# Mutations in a minibinder against an HPt domain

The starting design is a 79-residue minibinder that lays two helices across a mostly helical surface of its target, a histidine-containing phosphotransfer (HPt) domain protein from Actinomycetes.

Target sequence: MTTAPVIDTDALGRLGEQLGDPEVLCGFIRRYEKMLDQRVERLHHALNTQDHEDWMDAVLSLKTSSAMAGAAALSQLAAELQDHLAKRPPDPVRWPVTDCLDSVMAKLRHLAKETARQLQLFLDRLSGGSQPA

Starting design: SEIKRIILQALFELFEKLEGEWSGVRKEMRRVRRDPSLSEEERRREMREYEEERKILRQIKKIVRVSLFEAFEEMMRPQ

A model of the two together, with the target as the first chain:
Amino acid sequence: MTTAPVIDTDALGRLGEQLGDPEVLCGFIRRYEKMLDQRVERLHHALNTQDHEDWMDAVLSLKTSSAMAGAAALSQLAAELQDHLAKRPPDPVRWPVTDCLDSVMAKLRHLAKETARQLQLFLDRLSGGSQPA
Amino acid sequence: SEIKRIILQALFELFEKLEGEWSGVRKEMRRVRRDPSLSEEERRREMREYEEERKILRQIKKIVRVSLFEAFEEMMRPQ
Repeated sequence: MTTAPVIDTDALGRLGEQLGDPEVLCGFIRRYEKMLDQRVERLHHALNTQDHEDWMDAVLSLKTSSAMAGAAALSQLAAELQDHLAKRPPDPVRWPVTDCLDSVMAKLRHLAKETARQLQLFLDRLSGGSQPA
Repeated sequence: SEIKRIILQALFELFEKLEGEWSGVRKEMRRVRRDPSLSEEERRREMREYEEERKILRQIKKIVRVSLFEAFEEMMRPQ
């Protein structure tokens, strides 16, 4: 999209300064990465199980955790999904149109992979920068 | 500053624990819905108990999520 970067590295740098310990920041980012696939899977499953409260909880968890981890593009996409889902509860028989759901989930998975990749590059720079000791 | 960091970490850990509890309840509801060995009456009773638990968890998660975001914004504020 044209609005938010995949990773807000300035925000991550400031978070690291506030935490004061690069190992704490690394732990936070690794935990986010580990949960990211699970959160995307939860959202997909909630849409398939016809439980509108389930997918609202899943999308809010994705939005909030992404905002805190500097994953700005993911947080923005989750906010857009949240708004869309709140206005139009899915019909259990035909919601969503399979093309629309497949397209949204493909976009989400692609962005999640790119986010994890860029977060790993950020982690590698932290290790390389503070390394020899 | 140290207090803000401690509060943020505690709220984050609580949020993750609540996410685990939420996942566990959903997993059990899925199992109960699909288990053919349960009677219809037994299935309905267990599903109602889990739905009540999810309702409580959702409210607690909402409070924790809002508090966590506020604590995060406070820590990231300049000065």

One end of the interface is largely nonpolar. Binder F12 rests against target F28 and R31, binder L68 and F72 meet target M68, and binder M76 lies against target A11, R14 and L15. Near the middle, binder E16 pairs with target R31, and binder E19 with target R39 and R42. At the other end, binder W22, R26, R54, R58 and K61 face an acidic stretch of the target made of D51, E53, D54 and D57.

All structures and binding effects here are computed, not measured, and may be mistaken. Each mutation is made on the best design so far and compared with it.

## R58S

Replacing R58 in the binder's second helix with serine has a neutral predicted effect. The arginine forms a salt bridge with target E53, while the short serine finds no lasting partner. Binder R54 picks up E53 instead, which may cover the loss. The starting design remains the best so far.

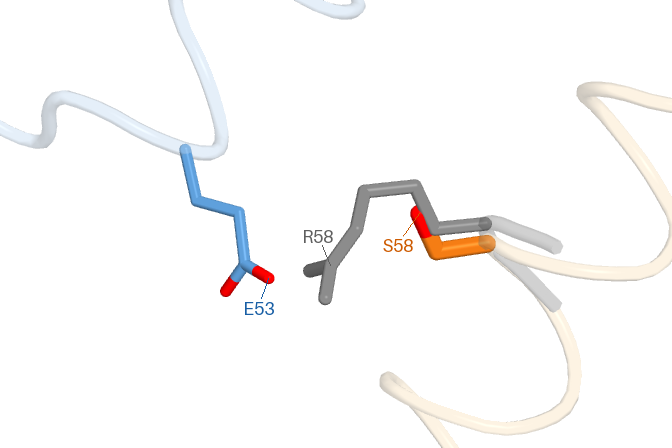
R58S near target E53, with the old side chain in gray, the new one in orange and target residues in blue. Only one of the repeated predictions is pictured each time, with dashes for its possible hydrogen bonds; the text follows the consensus of the predictions, so the two can differ.

## E16A

For E16A, in the first helix, the predicted effect is also neutral. The glutamate lies along target R31 and pairs with its charge, whereas alanine touches target M35. That small nonpolar contact may offset the missing salt bridge. The mutation is not kept.

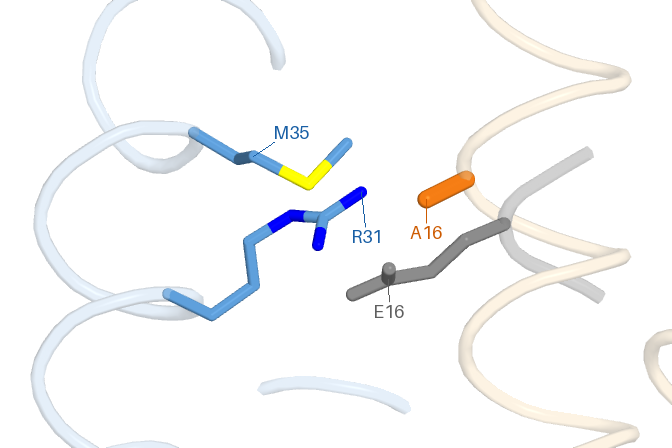
E16A with target R31 and M35.

## E19V

Valine in place of E19, in the first helix, has a strongly negative predicted effect. The glutamate forms salt bridges with target R39 and R42 and a hydrogen bond with target S61. Valine can do none of this, and the binder can no longer be placed reliably on the target. E19 stays.

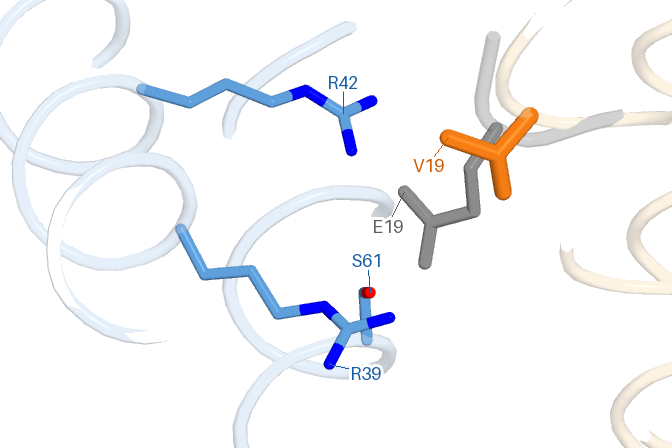
E19V with target R39, R42 and S61.

## E19Q

The predicted effect of E19Q is strongly negative too, again with no dependable placement of the binder. Glutamine keeps roughly the size of glutamate and can form hydrogen bonds, but it is uncharged. Together with the valine result, this suggests that the target's arginines need a negative charge here.

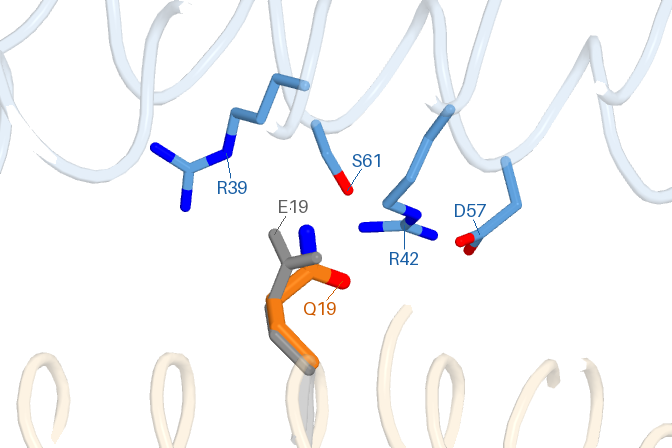
E19Q laid onto the earlier design's pose, with target R39, R42, D57 and S61.

## R30F

Changing R30 in the first helix to phenylalanine has a positive predicted effect. The arginine only grazes target H45, and the phenylalanine makes no persistent contact with the target. Elsewhere, binder R54 gains a salt bridge with target E53, but binder E51 also comes close to that like charge. The contacts do not clearly explain the gain. R30F is carried forward in the best design so far.

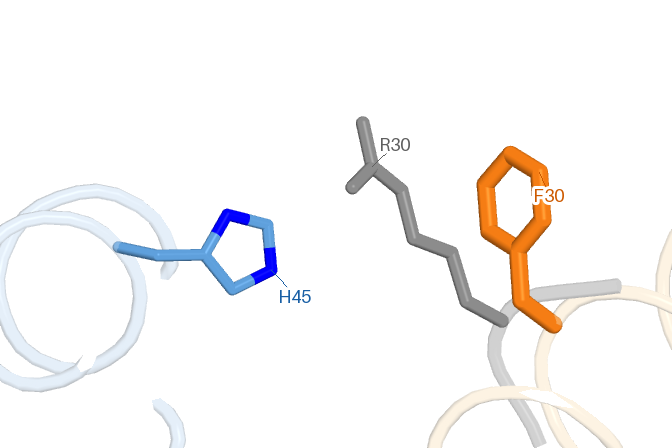
R30F near target H45.

## E16A with F30 in place

On this background, the predicted effect of E16A is negative. The salt bridge with target R31 shrinks to a faint touch, without the M35 contact seen earlier. Binder R65 also loses its bridge to target D57, although binder R26 gains one to target D54. A mutation tolerated in one design can evidently carry a cost in a close relative, and E16 is retained.

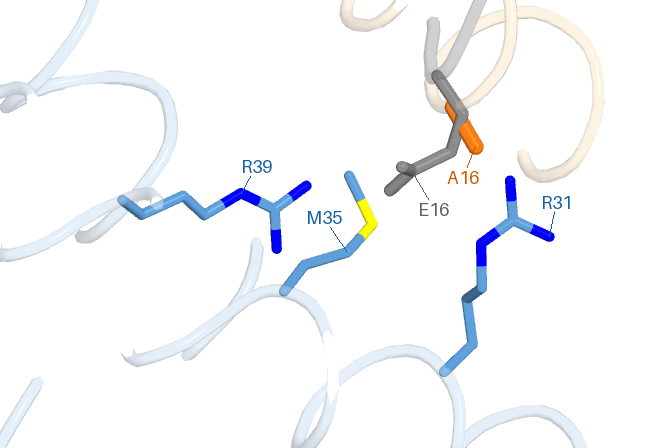
E16A with target R31, M35 and R39.

## F12Y

Adding a hydroxyl to the ring of F12, in the first helix, gives a positive predicted effect. Phenylalanine sits against target F28 and R31, while tyrosine settles against target M68. Binder L8 now reaches M68 too, binder F15 meets target T64, and binder R26 pairs with target D54. Binder E19 loses its hydrogen bond to target S61, and binder F69 leaves T64.

No hydrogen bond appears for the tyrosine, so the benefit may come from how the helix seats itself. The best design so far now carries R30F and F12Y.

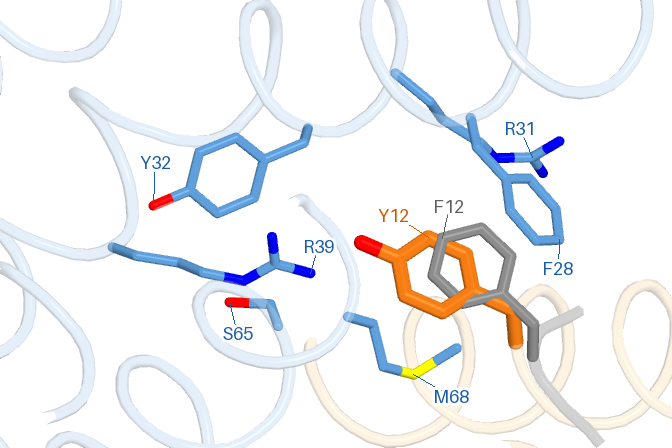
F12Y with target F28, R31, Y32, R39, S65 and M68.

## W22R

With arginine replacing W22 in the first helix, the predicted effect is strongly negative. Tryptophan covers target D54 and D57 and donates a hydrogen bond to D54. Arginine forms salt bridges with both, but binder F15 loses target T64 and binder R54 loses its bridge to target E53. The broad, rigid ring probably supplies a fit that matching charges cannot replace, so W22 stays.

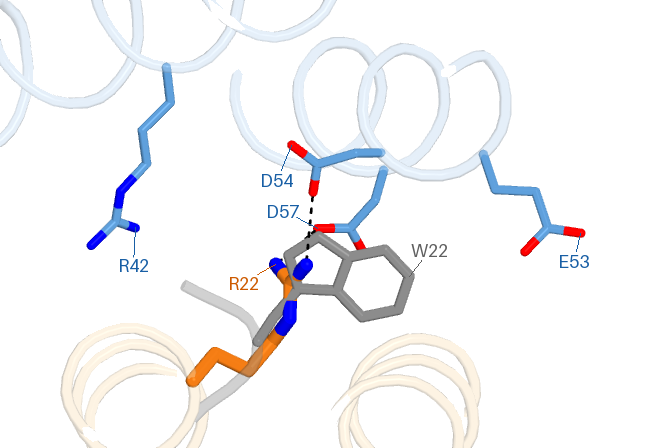
W22R with target R42, E53, D54 and D57.

## Y12R

Y12R brings a large negative predicted effect. The tyrosine's contact with target M68 gives way to an arginine that lies against target F28 and hydrogen bonds to its backbone. The L8 and F15 contacts that arrived with tyrosine disappear. An uncharged aromatic ring seems better suited to this partly nonpolar site, which also has target R31 nearby. Y12 is kept.

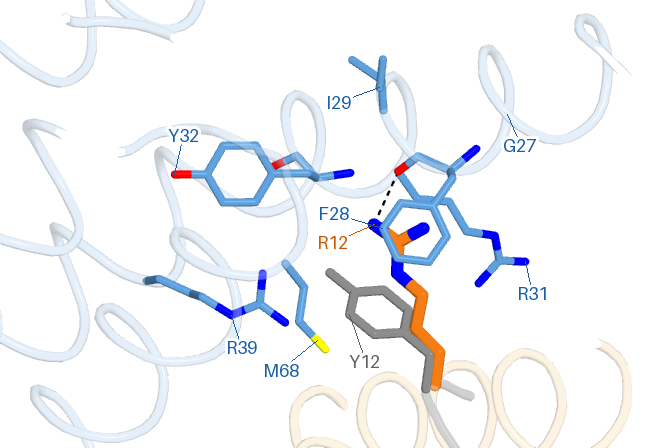
Y12R with target F28, R31, Y32, R39 and M68.

## F15H

Histidine at position 15 of the first helix has a strongly negative predicted effect. Phenylalanine spreads over target S61, T64 and S65, but histidine only brushes target R39 and S61. Binder L8 and W22 also lose contact with target M68 and D57, respectively. Although the target side chains here are polar, they appear to favor the larger nonpolar ring, and F15 remains.

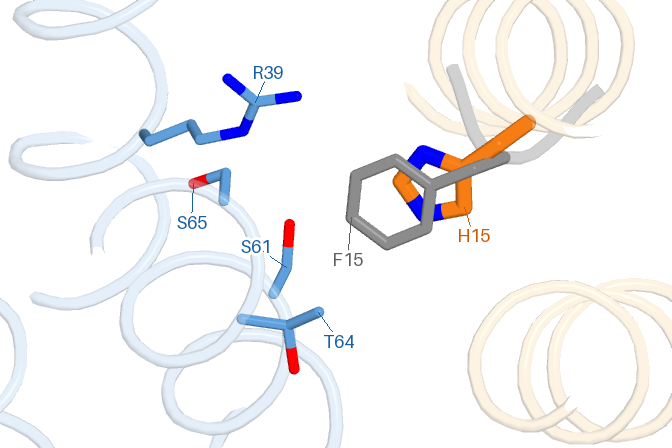
F15H with target R39, S61, T64 and S65.

## F69P

For F69P, in the second helix, the predicted effect is negative and large. Phenylalanine touches target A67, while proline touches target T64, and farther away binder W22 stops lying against target D54. Proline lacks the backbone hydrogen that a helix needs, so distortion may matter as much as the missing ring. The mutation is dropped.

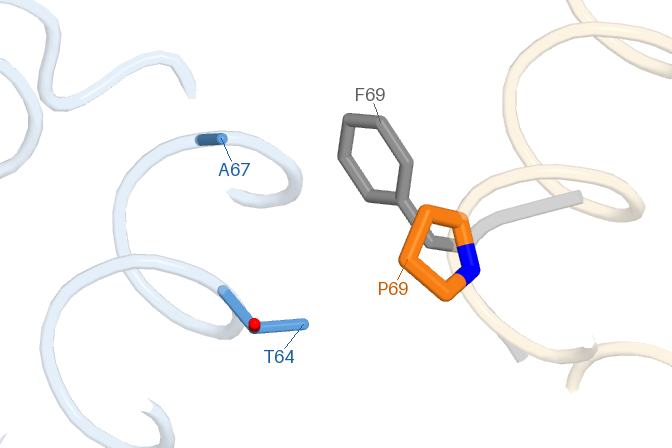
F69P with target T64 and A67.

## R58N

Asparagine at position 58 has a strongly negative predicted effect. The salt bridge with target E53 is reduced to slight contact with E53 and D57. Binder R5 loses its hydrogen bond to the backbone of target L19, and binder F15 leaves target T64.

Serine removed the same bridge from the starting design without a clear cost, so that loss alone is not a full explanation. The changed background or asparagine's poor fit to helices may contribute. R58 stays.

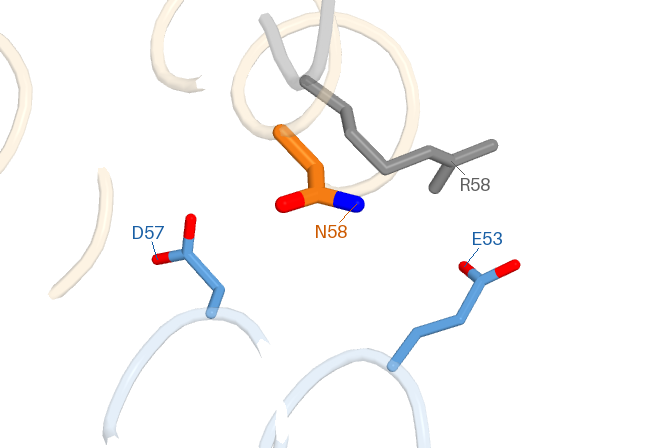
R58N with target E53 and D57.

## E16R

Reversing the charge with E16R makes the predicted effect strongly negative. In the best design so far, E16 forms salt bridges with target R31 and R39. With arginine there, no trustworthy arrangement of the complex emerges. Repulsion from those arginines would explain why this mutation fares worse than alanine did on either background. It is set aside.

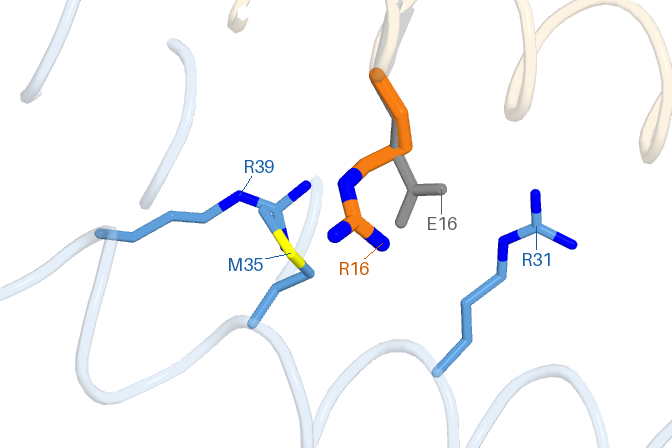
E16R laid onto the earlier design's pose, with target R31, M35 and R39.

## F15L

The predicted effect of F15L is strongly negative. Leucine keeps no stable hold on the target where phenylalanine spans target S61, T64 and S65. Binder E19 regains its hydrogen bond to S61 but loses its bridge to target R42. Since neither leucine nor histidine substitutes well, the site seems to need a side chain that is large and flat as well as nonpolar. F15 is retained.

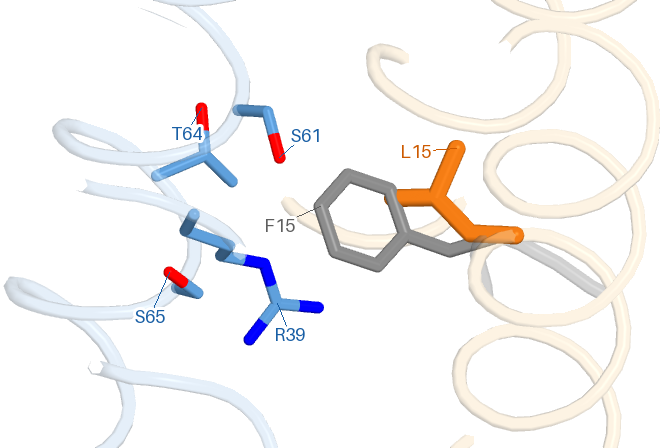
F15L with target R39, S61, T64 and S65.

## M76Q

Near the end of the second helix, M76Q has a large negative predicted effect. Methionine nestles against target A11, R14 and L15, while glutamine offers only a hydrogen bond to R14. The two are similar in length, so the likely cost is exchanging a nonpolar contact for a polar amide. M76 stays.

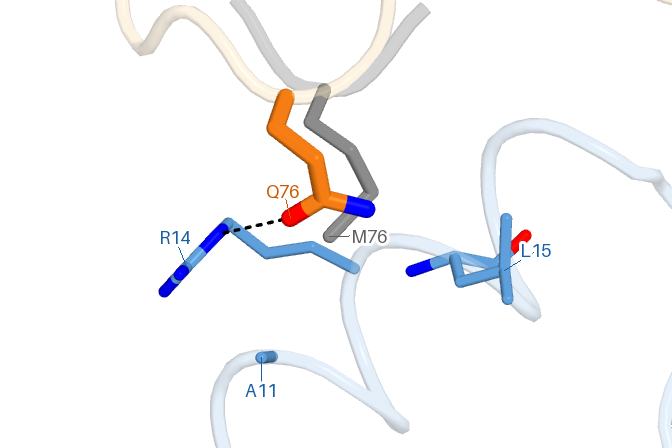
M76Q with target A11, R14 and L15.

## L8V

Shortening L8 to valine, early in the first helix, has a positive predicted effect. Leucine touches target M68, whereas valine sits against target F28. Binder Q9 gains contact with target V24 and F28, and binder F15 reaches M68. In exchange, F15 leaves target S61, binder E16 lies less closely along target R31, and binder E19 loses its bridge to target R42.

The smaller side chain may let the helix settle closer to the nonpolar patch. L8V joins R30F and F12Y in the best design so far.

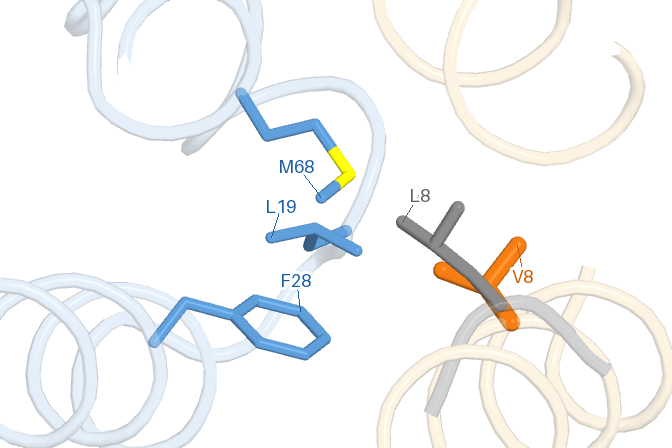
L8V with target L19, F28 and M68.

## K61D

K61D, in the second helix, produces a strongly negative predicted effect. Lysine forms a salt bridge with target D57, and aspartate holds no regular contact. Binder R58 takes over D57, but binder W22 loses contact with target E53 and D57. An added negative charge is probably unwelcome beside this acidic stretch, and K61 is kept.

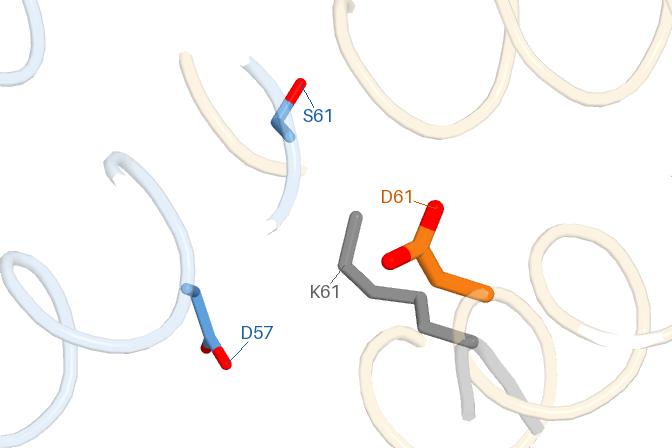
K61D with target D57 and S61.

## F72Y

Tyrosine in place of F72, in the second helix, has a strongly negative predicted effect. Phenylalanine fits among target L15, F28 and M68, while tyrosine keeps only M68. Binder V8 also loses F28, and binder Q9 loses target V24. The same substitution helped at position 12, but these nonpolar surroundings probably lack room or a partner for a hydroxyl. F72 remains.

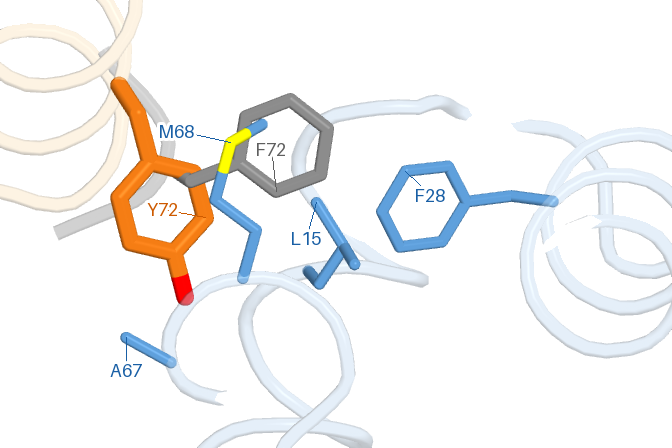
F72Y with target L15, F28, A67 and M68.

## The final design

The best design overall carries L8V, F12Y and R30F. The predicted effect relative to the start is strongly positive, and the interface is modelled with confidence.

Final design: SEIKRIIVQALYELFEKLEGEWSGVRKEMFRVRRDPSLSEEERRREMREYEEERKILRQIKKIVRVSLFEAFEEMMRPQ

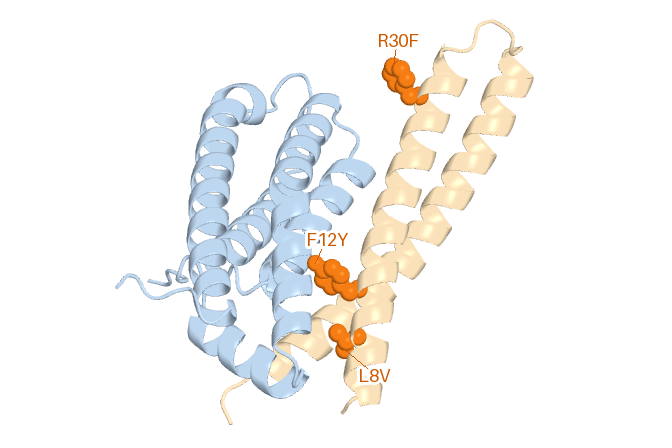
The final complex, with the target in pale blue, the binder in pale orange and the side chains that differ from the start as orange spheres.

## What this target wants from a binder

The predictions favor close nonpolar contact around target L15, F28 and M68. On the binder, that means valine over leucine at 8, phenylalanine at 72 and methionine at 76. Tyrosine does best among the residues tried at 12, and in the final design it touches target F28, R31 and M68. Position 15 favors phenylalanine, lying across target T64, S65 and M68.

The charged regions favor opposite charges on the binder. E19 faces target R39, and E16 faces target R31 but is more forgiving of a neutral replacement. The acidic stretch favors K61 and the ring of W22, with R58 worth keeping in the later background. Phenylalanine is favored over arginine at 30, for reasons the contacts leave open.

The predictions argue against removing the charge at 19, reversing it at 16 or 61, placing arginine at 12 or 22, shrinking the ring at 15, adding polar groups at 72 or 76, and putting proline into the helix at 69. At positions 12, 22 and 76, a new salt bridge or hydrogen bond does not make up for the fit that is lost.